Antibody Fv mutants against a bacterial acyl carrier protein

Target, acyl carrier protein: METITRKKIEQSCLQTIAVEMGLKSNDLNTEMNLRDDLDIVSLDAMNIIMALEDEFKIEADIETVLEMQKVSDIIDHLEIRINS

Starting Fv, each chain numbered sequentially: VH: QITLKESGPTLVKPTQTLTLTCTFSGFSLSTDGMEISWIRQPPGKALEWLASIDWNDEKEYNPSLKSRLTVTKDTSKNQVVLTMTNMDPVDTATYYCARVINGYLDYWGQGTLVTVSS VL: DIQMTQSPSSLSTSVGDRVTITCRASQDILKFLAWYQQKPGKAPKLLIYDASKLNSGVASRFSGSGSGTDFTFTISSLQPEDVATYFCQQTFTDSLTFGQGTKLEIK

All structures and binding outcomes here were computed, and none was measured.

1. The light L30G/T91Y mutant was predicted to bind far less avidly than the parent, the starting Fv. Light L30 had rested against target F56 and K57, and light T91 had grazed target K8. The mutant could not be placed reliably; lost leucine packing or crowding by tyrosine may have been responsible.

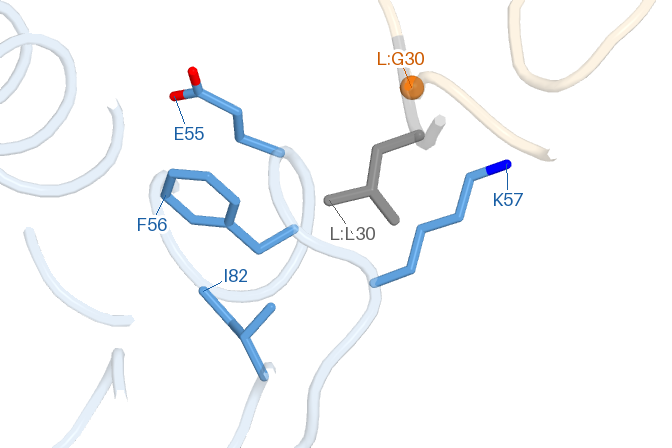
Light L30G near target E55, F56, K57 and I82, with the old side chain gray, the new orange and target residues blue. Throughout, dashed lines are the polar contacts of just the one model drawn; the text counts only contacts that most of the models share.

2. Taken on its own, heavy I101D appeared binding-neutral in the prediction. Neither side chain at this CDR-H3 position kept contact with the target, and the parent was retained.

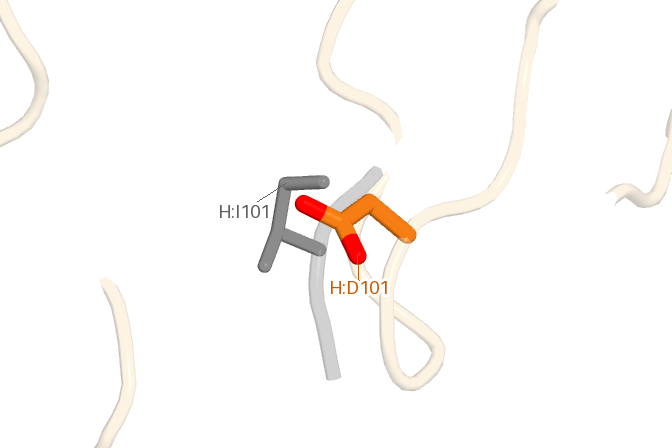
Heavy I101D, with no target residue close enough to draw.

3. Heavy N102G/G103A with light Q27F/D28N was annotated as reducing predicted affinity. Heavy N102 had contacted target K8 and Q11, while light Q27 had lain against target M1 and hydrogen-bonded to the E2 backbone. Phenylalanine cannot form that side-chain bond, but without a dependable pose no single mutation could be blamed.

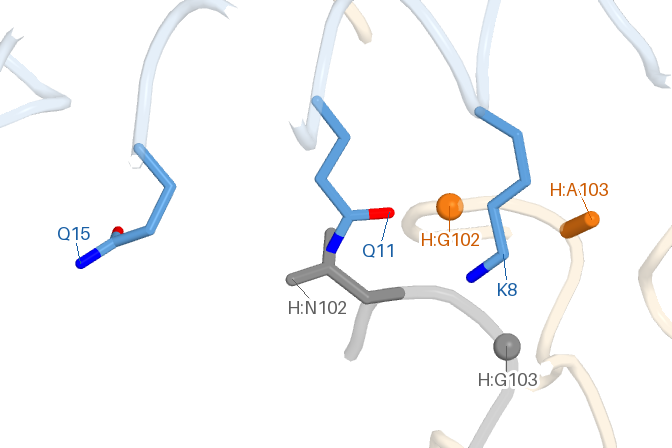
Heavy N102G/G103A near target K8, Q11 and Q15.

4. The computed binding call for heavy E58D/N102G with light T91A/D94F was a loss. The mutations altered heavy N102, beside target K8 and Q11, and light D94, against target T5. The resulting complex was too uncertain to show which mattered.

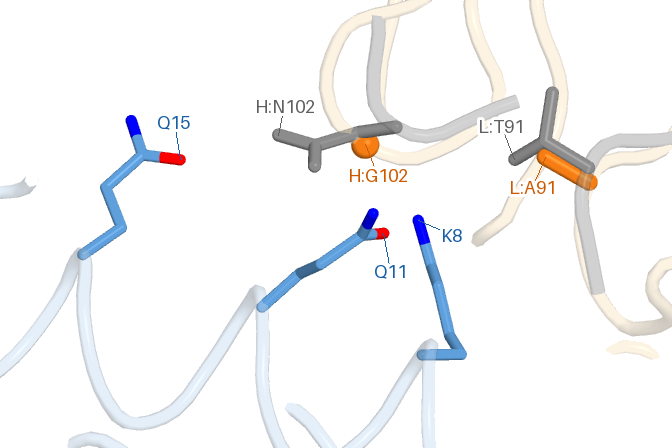
Heavy N102G and light T91A near target K8, Q11 and Q15.

5. The light F32W/D94Q mutant was expected to bind much as the parent did, and was not kept. Tryptophan in CDR-L1 covered the same target residues as phenylalanine (I4, K8 and F56), while light residue 94 traded target T5 for K7.

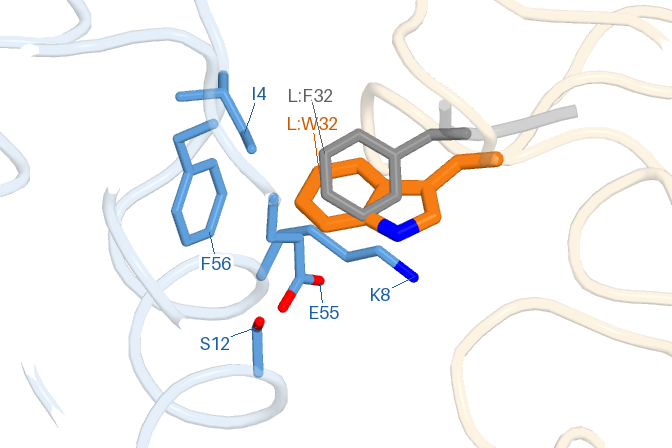
Light F32W near target I4, K8, S12, E55 and F56.

6. Taken together, heavy E35T and light D28S appeared to disfavor binding in the model, and no reliable pose emerged. Light D28 had only brushed target K57, whereas heavy E35 had formed a salt bridge with target K7. Short, uncharged threonine could not replace that bridge, making it the likelier cause.

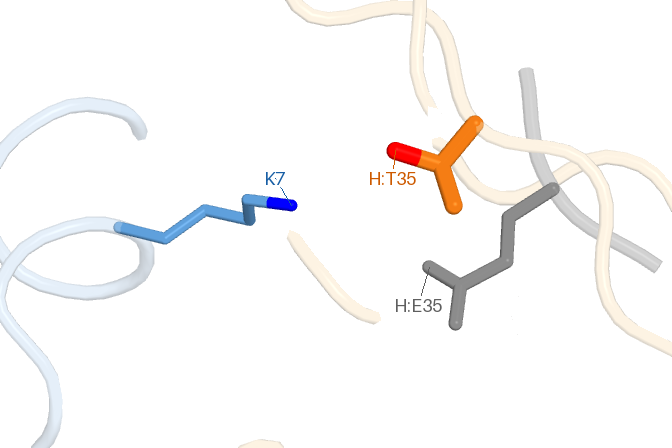
Heavy E35T near target K7.

7. Light T91W/D94W was annotated as sharply reducing predicted affinity. These CDR-L3 positions had held small polar side chains beside target K8 and T5. Two indole rings may have overfilled the space, though the mutant gave no trustworthy structure.

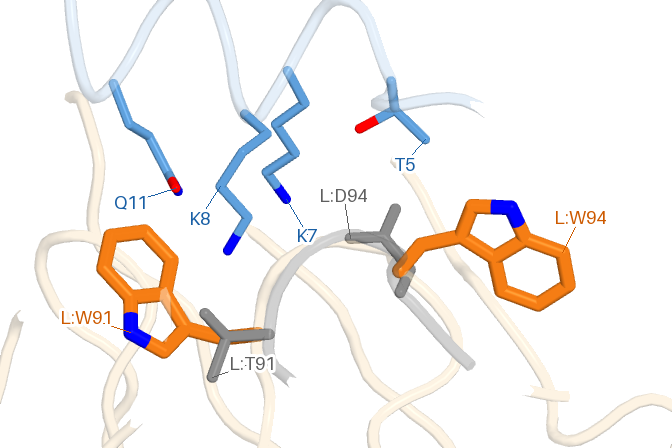
Light T91W/D94W near target T5, K7, K8 and Q11.

8. The computed binding call for heavy G103L with light T91S was a gain, and this mutant became the parent. Both old residues had merely skimmed target K8. Now heavy L103 packed against target T5 and K8, light S91 hydrogen-bonded to that lysine, and light D94 gained a salt bridge to target K7. The pair plausibly suited lysine's greasy stem and polar tip, though neither mutation was tested alone.

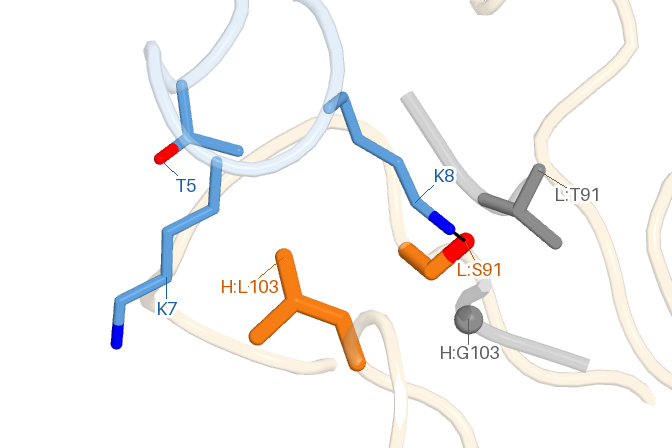
Heavy G103L and light T91S near target T5, K7 and K8.

9. The light T93S mutant was predicted to bind less avidly than the parent. Both residues made only glancing contact with target E2, T3 and T5, so the effect seemed indirect. Heavy L103 lost its packing against target K8, light D94 lost its salt bridge, and light D1 approached the similarly charged target E2.

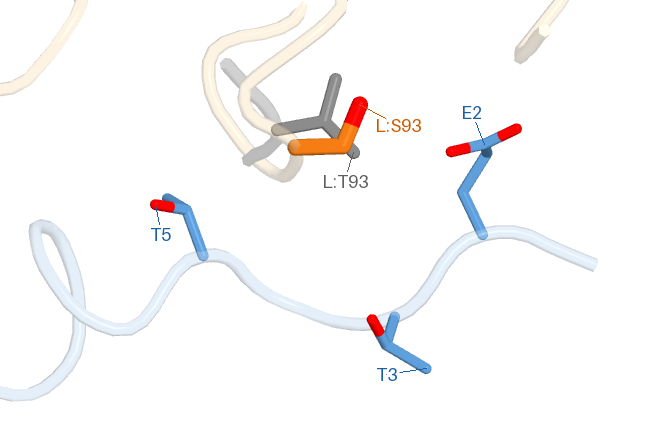
Light T93S near target E2, T3 and T5.

10. As a set, heavy N102G/L103T and light F32Y/F92Y appeared to disfavor modelled binding. The tyrosines preserved the aromatic packing, and light Y32 added a hydrogen bond to target E55. However, the smaller CDR-H3 residues hardly reached the target, and heavy Y104 and light S91 lost hydrogen bonds to target K8. The looser hold on that lysine probably outweighed the new bond.

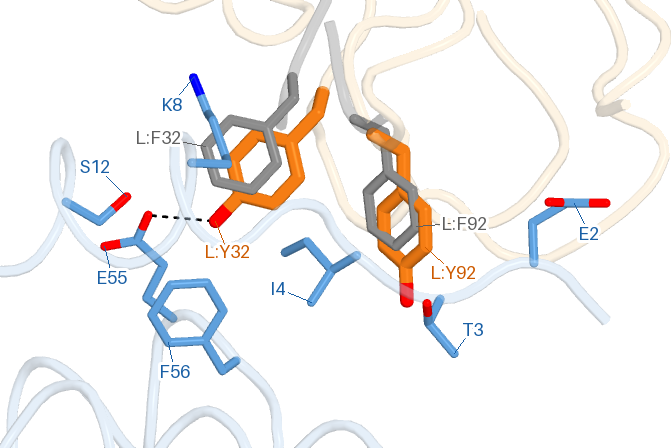
Light F32Y/F92Y near target T3, I4, K8, E55 and F56.

11. Heavy I101D/N102G with light T93S/D94N was annotated as enhancing predicted affinity, and became the parent. The pose shifted: heavy D101 hydrogen-bonded to target N26, light S93 met target E2, heavy W55 settled against target K7, and heavy L103 exchanged target T5 for Q11 and S12. The costs included the bonds from heavy N102 to target K8 and from light D94 to target T5 and K7. Singly, heavy I101D had been neutral and light T93S unfavorable, so the benefit seemed to depend on the combination and its new pose.

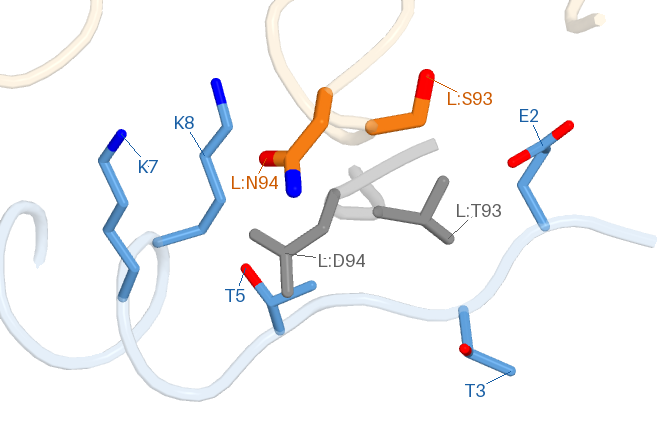
Light T93S/D94N near target E2, T3, T5, K7 and K8.

12. The computed binding call for heavy D32T/W55Y with light F32Y/F92Y was a loss. Hydrogen bonds formed to target N26, L28, E10 and E55. They apparently did not compensate for losing heavy W55 against target K7, heavy L103 and light F32 against target S12, and the bond from light S91 to target K8.

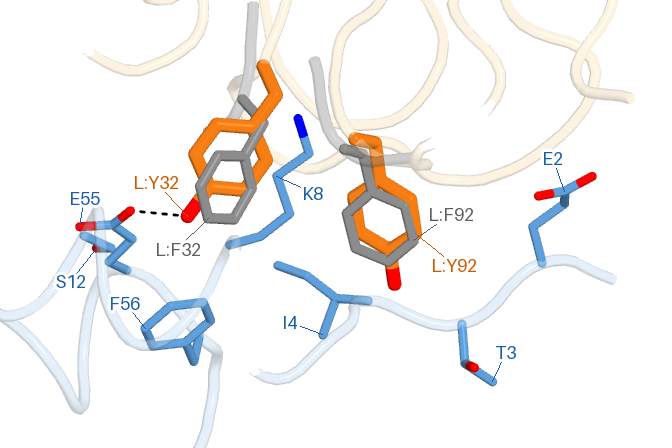
Light F32Y/F92Y near target T3, I4, S12, E55 and F56.

13. The mutant combining heavy L103R and light D28R was expected to bind far less avidly than the parent. Heavy L103 had nestled against target K8, Q11 and S12, and light D28 had paired with target K57. No convincing pose was found, but each arginine would have faced a lysine, suggesting repulsion.

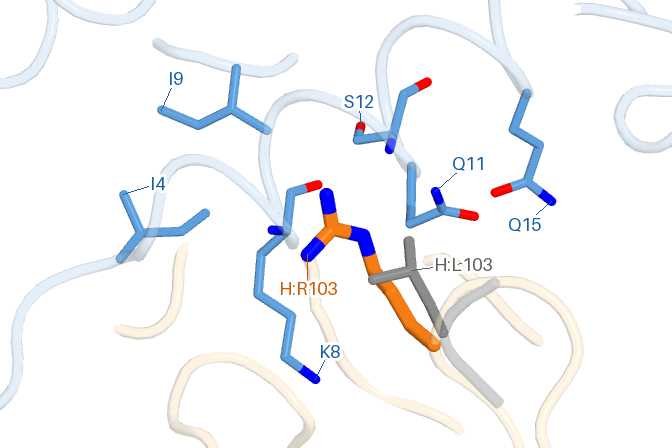
Heavy L103R laid onto the parent's pose, near target K8, Q11 and S12.

14. Together, heavy D32A/D54I/Y104E and light K53L appeared to disfavor binding strongly in the prediction. Heavy D54I removed a salt bridge to target K7. Heavy W55 also left that lysine, heavy L103 lost its packing against target K8, and heavy D101 released target N26. New salt bridges, including heavy E104 to target K8, were apparently insufficient. The other two mutated positions had made little contact.

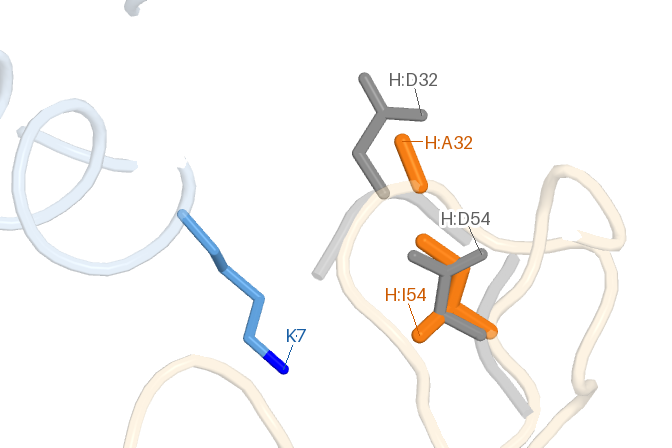
Heavy D32A/D54I near target K7, with the parent laid onto the new pose.

15. Light F32V was annotated as enhancing predicted affinity, and was kept. Phenylalanine had covered target I4, S12 and F56, whereas valine only grazed target I4 and E55, so local contacts did not explain the gain. The smaller residue may have let the Fv resettle: heavy D32 reached target N29 and the T30 backbone, although other contacts were lost.

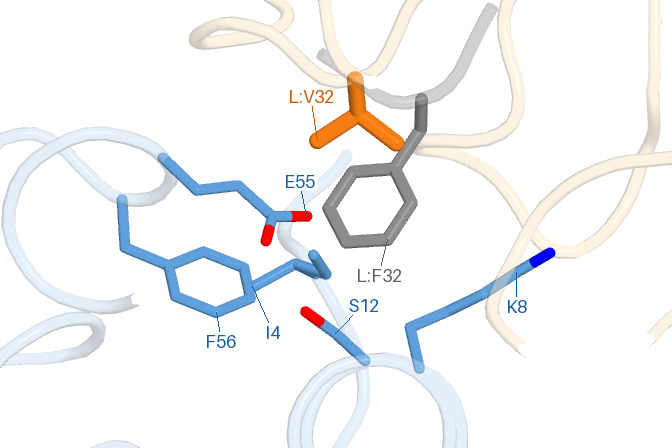
Light F32V near target I4, K8, S12, E55 and F56.

Mutant 15 was the best overall, with predicted binding far better than at the start. It carried heavy I101D/N102G/G103L and light F32V/T91S/T93S/D94N.

Final Fv: VH: QITLKESGPTLVKPTQTLTLTCTFSGFSLSTDGMEISWIRQPPGKALEWLASIDWNDEKEYNPSLKSRLTVTKDTSKNQVVLTMTNMDPVDTATYYCARVDGLYLDYWGQGTLVTVSS VL: DIQMTQSPSSLSTSVGDRVTITCRASQDILKVLAWYQQKPGKAPKLLIYDASKLNSGVASRFSGSGSGTDFTFTISSLQPEDVATYFCQQSFSNSLTFGQGTKLEIK

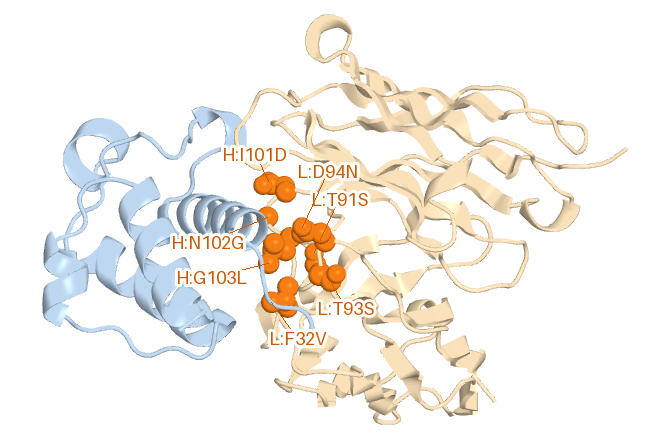
The final complex, with the target pale blue, the binder pale orange and side chains that differ from the start as orange spheres.

The predictions favored a binder built around the target's helical lysines K7 and K8. Target K7 was met by acids at heavy 35 and 54 and tryptophan at heavy 55, and target K8 by leucine at heavy 103 and serine at light 91. Around them, light Q27 and F92 held the target's N-terminal loop, light L30 lay against target F56 and K57, and light D28 paired with that lysine. At light 32, valine was preferred to phenylalanine in the final background.

The predictions disfavored, mostly in combined mutants, removing the acids at target K7, placing arginines opposite target lysines, putting large aromatics at light 91 and 94, and adding hydrogen bonds elsewhere while loosening the hold on target K8.